# Side-chain edits at a nanobody interface with a DUF3368 protein

A surface that mixes charged, polar and nonpolar groups poses a matching problem: a binder must cover the nonpolar parts while replacing the water it strips from the rest. Here that surface spans helices and loops of a DUF3368 domain-containing protein from Granulicella, and the binder is a 124-residue nanobody. All structures and binding outcomes below are model predictions, with no experimental measurement behind them.

Target sequence: MIVVADTSPLNYLVLIEHIDVLPKLYGSVVIPIAVREELLVPLAPQPVRRWIESAPDWLEVRDSGAITLSFDPKLDAGEREAITLAHVHRDSLLLIDEALGRQEARHFGIEIIGTLGILRYAHLRGLLDLNEAVKSLQTTTFQASPSLIKSVLASV

Starting nanobody: QVQLVESGGGSVQAGGSLRLSCAASGSTISNYAMAWFRQAPGKGREGVAVIAKLTQYIDAVKGRFTISQDNAKNTLYLQMNSLKPEDTAMYYCAASDRGYSSAYYGLKSRYDYWGQGTQVTVSS

Backbone model:
Amino acid sequence: MIVVADTSPLNYLVLIEHIDVLPKLYGSVVIPIAVREELLVPLAPQPVRRWIESAPDWLEVRDSGAITLSFDPKLDAGEREAITLAHVHRDSLLLIDEALGRQEARHFGIEIIGTLGILRYAHLRGLLDLNEAVKSLQTTTFQASPSLIKSVLASV
Amino acid sequence: QVQLVESGGGSVQAGGSLRLSCAASGSTISNYAMAWFRQAPGKGREGVAVIAKLTQYIDAVKGRFTISQDNAKNTLYLQMNSLKPEDTAMYYCAASDRGYSSAYYGLKSRYDYWGQGTQVTVSS
């Protein structure tokens, strides 16, 4: 199984200081060049920029190659490249939060998980306290409905 | 759906101040992530400051520029102090309704609504 990440799950896991669950859950994670570039833009949060500048060994940056899929024109470059990378592999998981990107990934038959799902999975594996992690996530710009948060907390 | 019109640009000497305004119509700016971008000649358009759930600035302007909004006037502002020649650029107001993820803070592709821009020129 190849695990490909979009920008948002990496950003939020870094900000809440739980990025190290990813190698414990998945071994390695692949990002396309556009996702690395998005994490490095001057307006990106400084902890995120510092993290990607000294990227860990378990994070692989990979060229997605030509974009062979037809996407909604509002989809950004990071999402287009991440979906393209995941689509090339029969057994892939895409880490992605944004609604349009999730919809596009599902249209191409790609299995997806968002930041809240990753935190839930990490909690079930004994890697973090889900209540603490969700509380930290709520101090960031991460958006999820109160009912979604309640549902995730109740599922464990 | 929101329309954005910038004003307040002009020429100033280094060390001077300007305040840019972005008047919004058609929708309420409190429902958007709002940002200022700039484009220097021969360069790409770069995000400078964003206001949403949190406020962020690029390092080059931190402490000199202040982004703010007045929801009653439906107007976004950029107060620019201690201006430097390298601040010379066309400044654009932008809005995003795609949520407040970090991807929106620095990515022009996440901003669907743009003003026409206002020129800021800082001479030595």

Numbering is sequential along each chain, without an antibody scheme. Each candidate edits the incumbent, the best design so far, and is compared with it. Edited positions always belong to the nanobody, mostly to its binding loops CDR2 and CDR3.

## 1. Position 109

Changing serine 109 to tyrosine in CDR3 makes binding far less likely, by the model. The serine only grazes target Asp76, and the candidate has no reliable pose. The ring may be too bulky here.

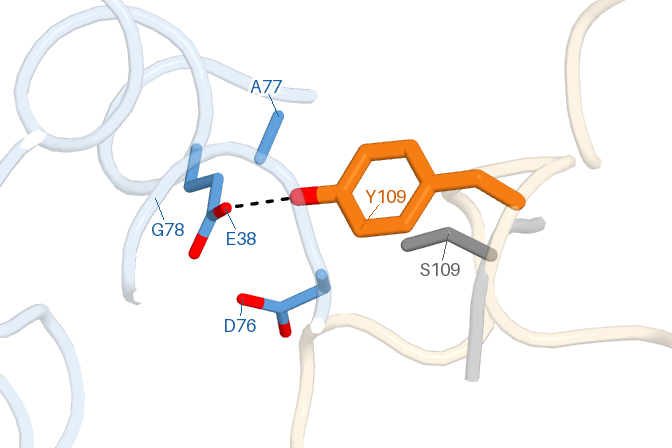
Serine 109 to tyrosine near target Glu38 and Asp76, with the old side chain gray, the new one orange and target residues blue. The close-ups each come from a single predicted structure, whose polar contacts are dashed; the discussion ignores those that don't recur across predictions.

## 2. Position 101

Serine 101 to threonine in CDR3 leaves the predicted likelihood of binding about unchanged, and the incumbent stays. Threonine keeps the packing on target Tyr12 and extends it to Ser8 and Asn11, but nanobody residues 101 and 102 lose their backbone hydrogen bonds to Tyr12. Gain and loss may cancel.

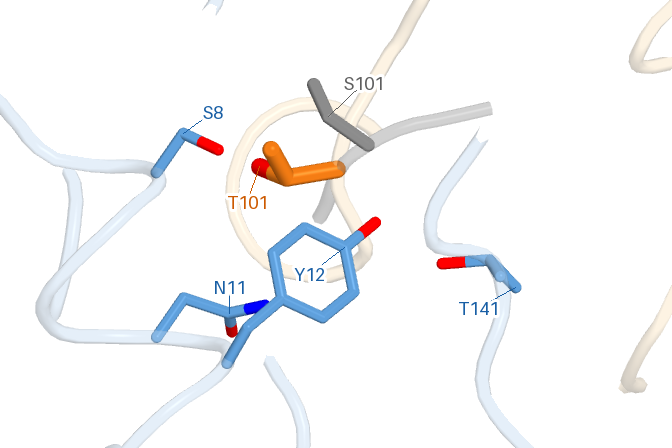
Serine 101 to threonine beside target Ser8, Asn11 and Tyr12.

## 3. Position 105

With tyrosine 105 to aspartate in CDR3, the model finds binding less likely. The ring rests on target Thr141, whereas the short, charged aspartate holds no lasting contact, so lost packing is a plausible cause.

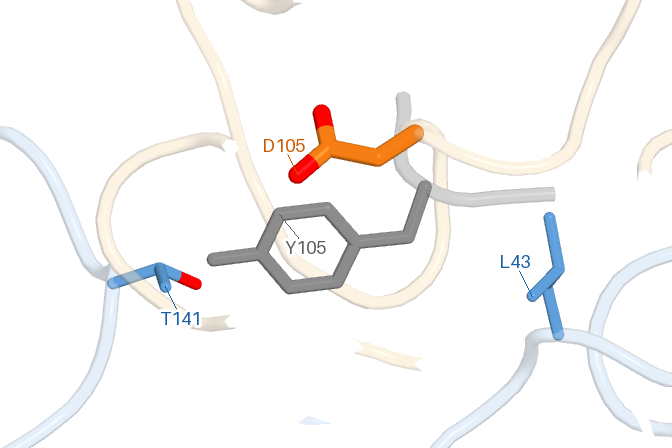
Tyrosine 105 to aspartate near target Leu43 and Thr141.

## 4. Positions 109 and 110

Serine 109 to lysine and arginine 110 to valine, both in CDR3, give a candidate predicted to be less likely to bind. Lysine merely brushes target Asp76 and Ala77, and valine cannot replace arginine's salt bridges to target Asp76 and Glu79. Lost charge pairing is a reasonable suspect, although neither edit is isolated.

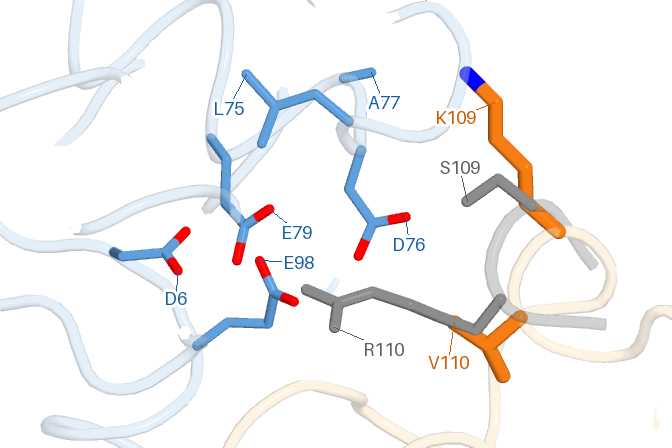
Serine 109 to lysine and arginine 110 to valine near target Asp76, Glu79 and Glu98.

## 5. Positions 56 and 107

Glutamine 56 to valine in CDR2, with leucine 107 to asparagine in CDR3, lowers the modelled likelihood of binding. Valine turns a marginal contact into packing on target Leu43, while asparagine trades leucine's packing on target Glu38 for a hydrogen bond to Asp76. Nanobody Asp112 gains a salt bridge to target Lys74, but nanobody Lys53 stops packing on target Thr140 and Thr141. Neither edit can be blamed alone.

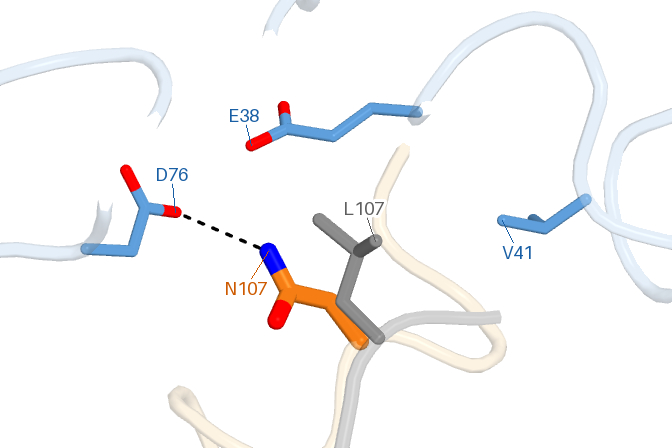
Leucine 107 to asparagine among target Glu38, Val41 and Asp76.

## 6. Position 57

Tyrosine 57 to serine in CDR2 is less likely to bind, by the model. A faint contact with target Leu43 disappears, as does the backbone hydrogen bond from nanobody Ser102 to target Tyr12. These small changes do not clearly explain the result.

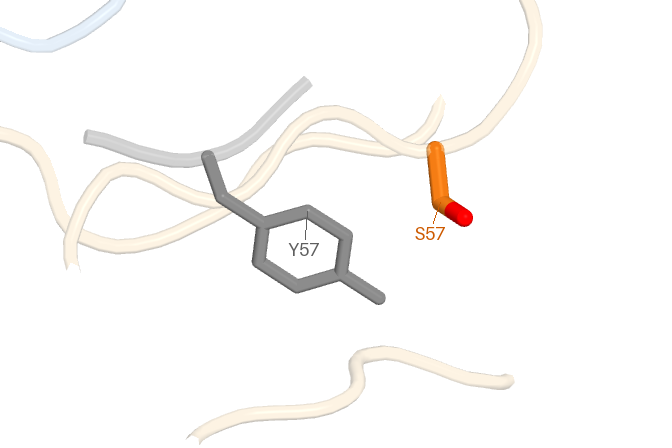
Tyrosine 57 to serine, with the old binder laid onto the new pose and no target residue close enough to draw.

## 7. Positions 102 and 112

Serine 102 to asparagine and aspartate 112 to lysine, both in CDR3, make binding more likely in the model, and both are carried forward. Residue 102 gives up its backbone hydrogen bond to target Tyr12 and only skims Tyr12 and Glu98. Residue 112 has no stable contact before or after, but nanobody Arg98 gains a salt bridge to target Glu98. A more positive loop may suit the target's acidic groups, though the credit cannot be divided.

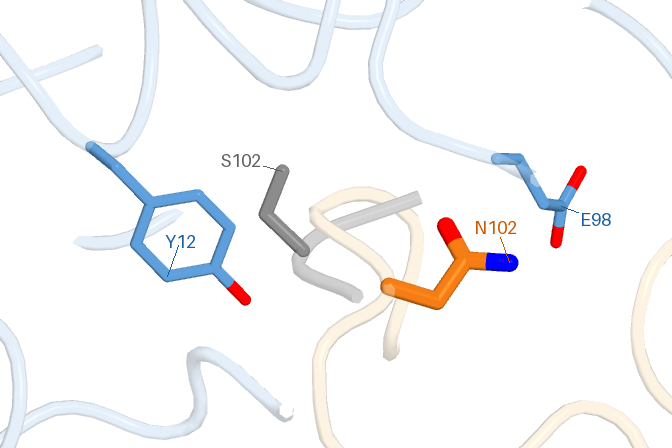
Serine 102 to asparagine near target Tyr12 and Glu98, with the old binder laid onto the new pose.

## 8. Position 100

After the edit of tyrosine 100 to leucine in CDR3, predicted binding is far more likely, and this candidate becomes the incumbent. Backbone hydrogen bonds to target Thr141 and Gln143 give way to a light touch on Thr141, and nanobody Lys53 loses its bond to target Gln138 and its packing on Thr140.

The gains lie next door: nanobody Ser101 hydrogen-bonds to target Tyr12, while nanobody Asn102 bonds to target Asn11 and packs on Pro45. Removing the ring may let the loop settle where its polar groups find partners.

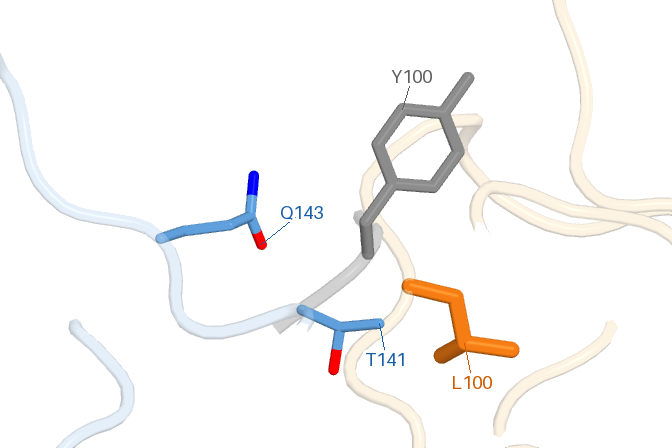
Tyrosine 100 to leucine beside target Thr141 and Gln143.

## 9. Positions 105 and 107

Tyrosine 105 to phenylalanine together with leucine 107 to tyrosine is far less likely to bind, by the model. In the incumbent, Tyr105 lies against target Leu43, and Leu107 against target Glu38 and Val41. The candidate cannot be placed with confidence, leaving the lost hydroxyl and the added ring both under suspicion.

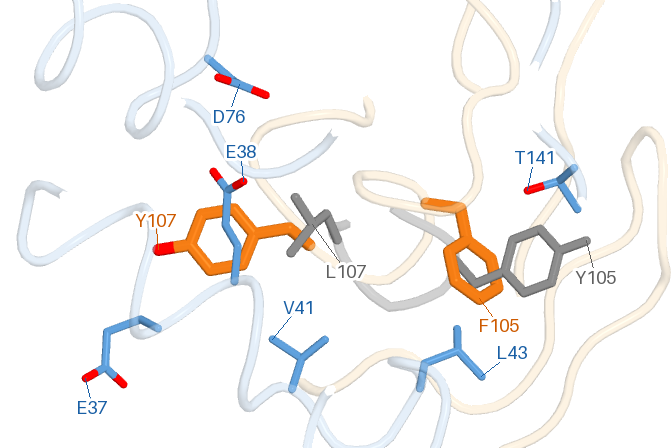
Tyrosine 105 to phenylalanine and leucine 107 to tyrosine near target Glu38, Val41 and Leu43.

## 10. Position 58

The model rates isoleucine 58 to tryptophan, in CDR2, far less likely to bind. Isoleucine fits against the target's nonpolar loop residues Pro42 and Leu43, and no dependable pose emerges with tryptophan. The indole is probably too large.

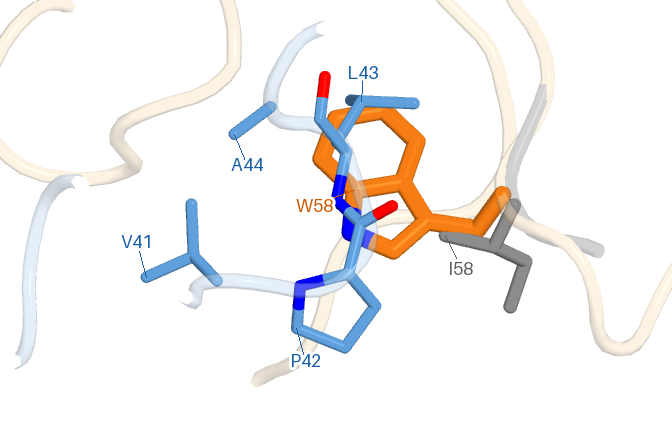
Isoleucine 58 to tryptophan by target Pro42 and Leu43, with the candidate laid onto the earlier design's pose.

## 11. Positions 104 and 107

Tyrosine 104 to tryptophan and leucine 107 to proline, both in CDR3, sharply reduce the predicted likelihood of binding. The pose shifts, and the ring at 104 leaves target Thr7, Ser8 and Glu98 for Pro45 and Thr141. Proline keeps target Glu38 but loses Val41. New polar contacts form, yet the bonds to target Tyr12 and Asn11 break. Either bulk or backbone restriction could unseat the loop.

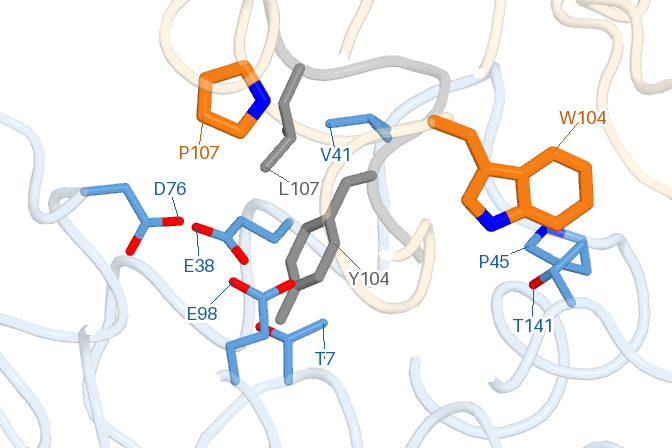
Tyrosine 104 to tryptophan and leucine 107 to proline amid target Thr7, Glu38, Pro45 and Thr141.

## 12. Position 107

Leucine 107 to tyrosine alone makes binding far less likely, by the model. Tyrosine hydrogen-bonds to target Glu38 and packs on Glu38 and Asp76, but abandons Val41, while nanobody Tyr104 loses target Ser8. Nonpolar fit seems to matter more than the added bond. This edit could suffice to explain candidate 9.

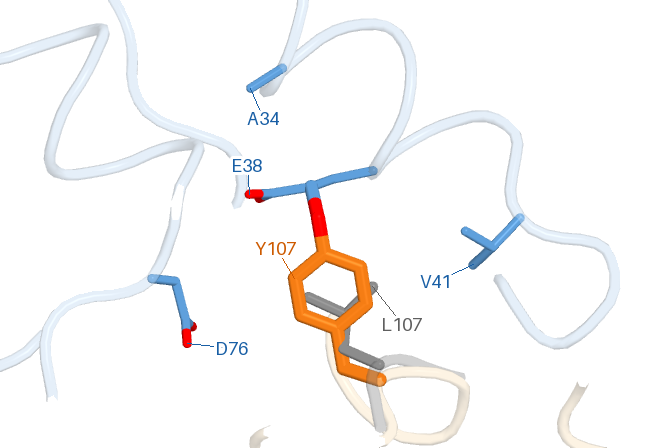
Leucine 107 to tyrosine among target Glu38, Val41 and Asp76.

## 13. Position 103

For alanine 103 to asparagine in CDR3, the computed likelihood of binding falls steeply. Alanine sits against target Asn11, whereas asparagine only grazes Tyr12. Nanobody Ser101 also loses its bond to target Tyr12, and nanobody Leu107 its packing on target Val41, suggesting that the larger residue displaces the loop.

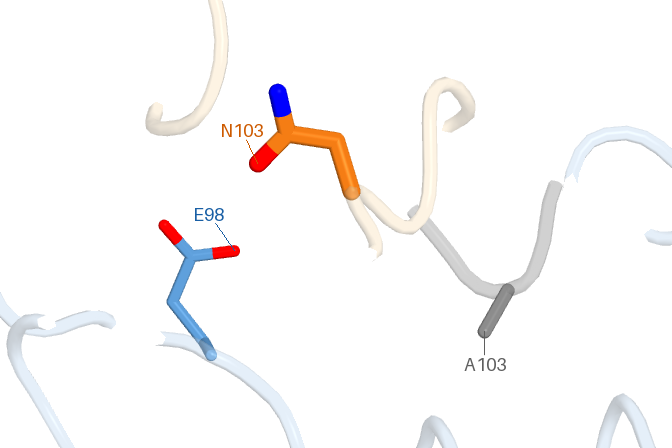
Alanine 103 to asparagine near target Glu98, with the old binder laid onto the new pose.

## 14. Positions 107 and 110

Combining leucine 107 to alanine with arginine 110 to lysine leaves the nanobody far less likely to bind in the model. Lysine preserves the incumbent's salt bridges, now to target Asp76 and Glu98, but alanine reaches neither target Glu38 nor Val41, and nanobody Tyr104 loses target Thr7. The contacts point toward position 107 without clearing the lysine.

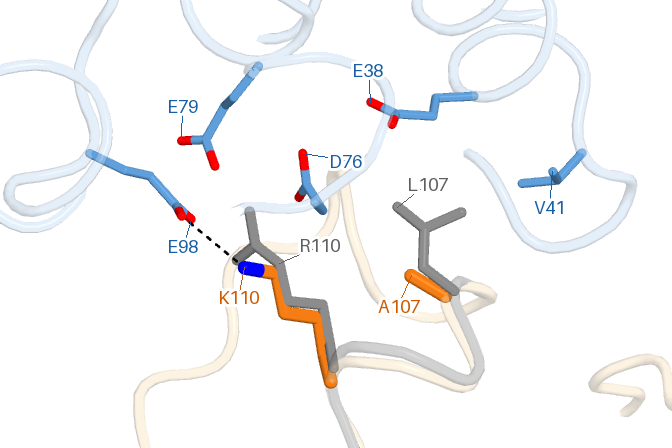
Leucine 107 to alanine and arginine 110 to lysine near target Glu38, Val41, Asp76 and Glu98.

## 15. Positions 54 and 106

Leucine 54 to asparagine in CDR2, with glycine 106 to phenylalanine in CDR3, is predicted to be far less likely to bind. The leucine packs on target Thr141, and the glycine lies just at the edge of target Val41 and Leu43. The candidate has no trustworthy pose, which could reflect lost packing, crowding or both.

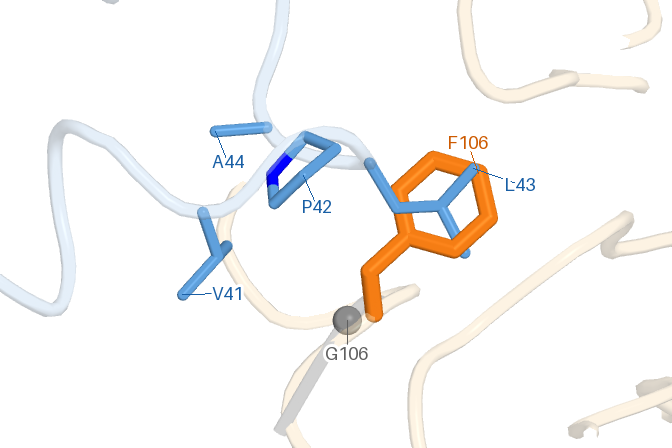
Glycine 106 to phenylalanine by target Val41 and Leu43, with the candidate laid onto the earlier design's pose.

## 16. Position 106

Glycine 106 to alanine makes modelled binding far less likely. The new methyl packs on target Leu43 and Ala44, but nanobody Tyr105 loses Leu43 and the bonds to target Tyr12 and Asn11 break. Together with candidate 15, this suggests that the position needs glycine's small size or backbone freedom.

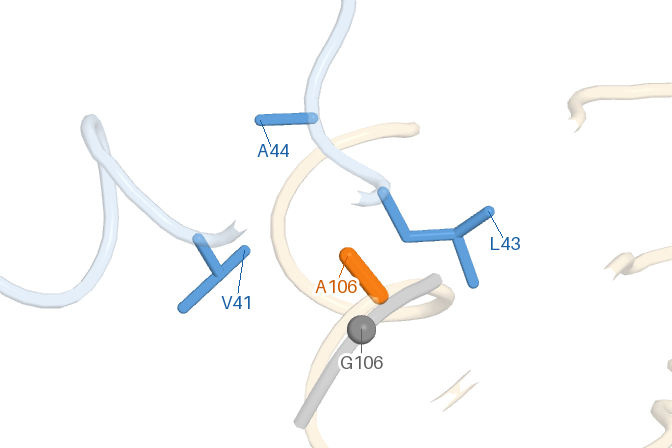
Glycine 106 to alanine beside target Val41, Leu43 and Ala44.

## 17. Position 104

Binding is less likely, by the model, with tyrosine 104 to phenylalanine. Both rings pack on target Thr7, Ser8 and Glu98, so the contacts offer no explanation. The hydroxyl may simply suit these polar surroundings.

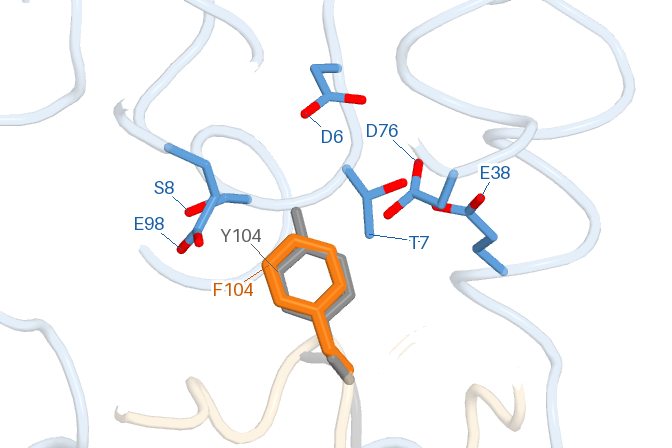
Tyrosine 104 to phenylalanine among target Thr7, Ser8 and Glu98.

## 18. Position 105

Tyrosine 105 to histidine yields a candidate that the model considers far less likely to bind. The smaller, more polar ring scarcely reaches target Leu43, and new contacts from nanobody Ser109 and Arg110 to target Asp76 do not compensate. As with aspartate, lost packing is a plausible cause.

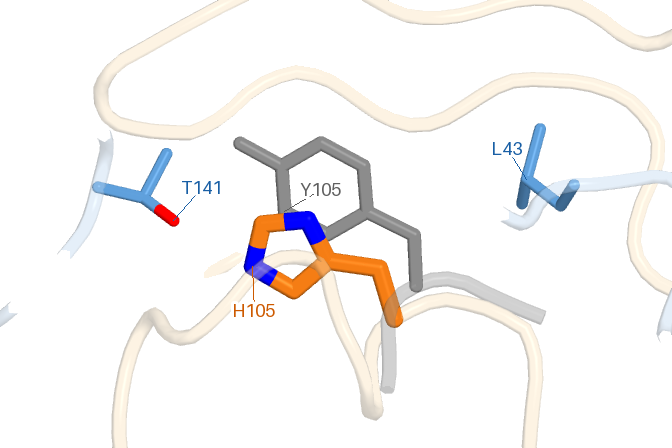
Tyrosine 105 to histidine near target Leu43 and Thr141.

## The resulting design and what the target favors

Candidate 8 is the overall best, carrying tyrosine 100 to leucine, serine 102 to asparagine and aspartate 112 to lysine. By the model, it is far more likely to bind than the starting nanobody, and its interface is confidently predicted.

Final nanobody: QVQLVESGGGSVQAGGSLRLSCAASGSTISNYAMAWFRQAPGKGREGVAVIAKLTQYIDAVKGRFTISQDNAKNTLYLQMNSLKPEDTAMYYCAASDRGLSNAYYGLKSRYKYWGQGTQVTVSS

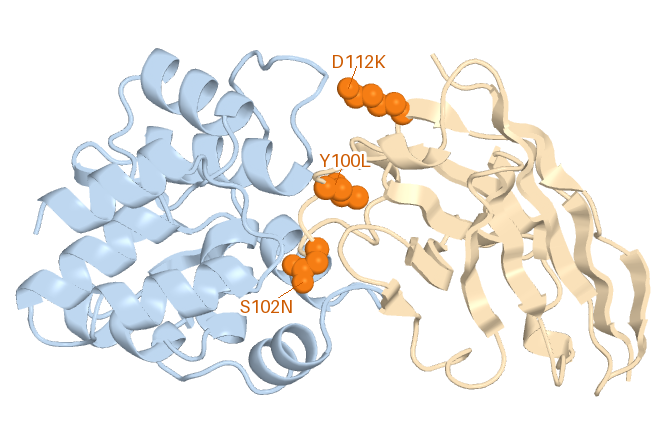
The whole final complex, with the target pale blue, the nanobody pale orange and side chains that differ from the start as orange spheres.

The predictions favor close-fitting hydrophobic cover for the target loop from Val41 to Leu43, supplied by nanobody Val50, Ile58, Tyr105 and Leu107, with glycine at 106. Nanobody Lys53 and Leu54 cover target Thr141. The target's polar helix is met by hydrogen-bonding side chains at 101 and 102, a small alanine at 103 and tyrosine at 104, with leucine preferred to tyrosine at 100. Charges pair up as well: nanobody Arg110 with target Asp76 and Glu98, and nanobody Asp59 with target Arg49.

The predictions disfavor extra bulk at nanobody positions 58, 103, 106, 107 and 109, smaller polar residues at 57 and 105, and loss of the hydroxyl at 104. Above all, they favor keeping CDR3 seated as a whole, since a new contact rarely repays the disruption of its neighbors.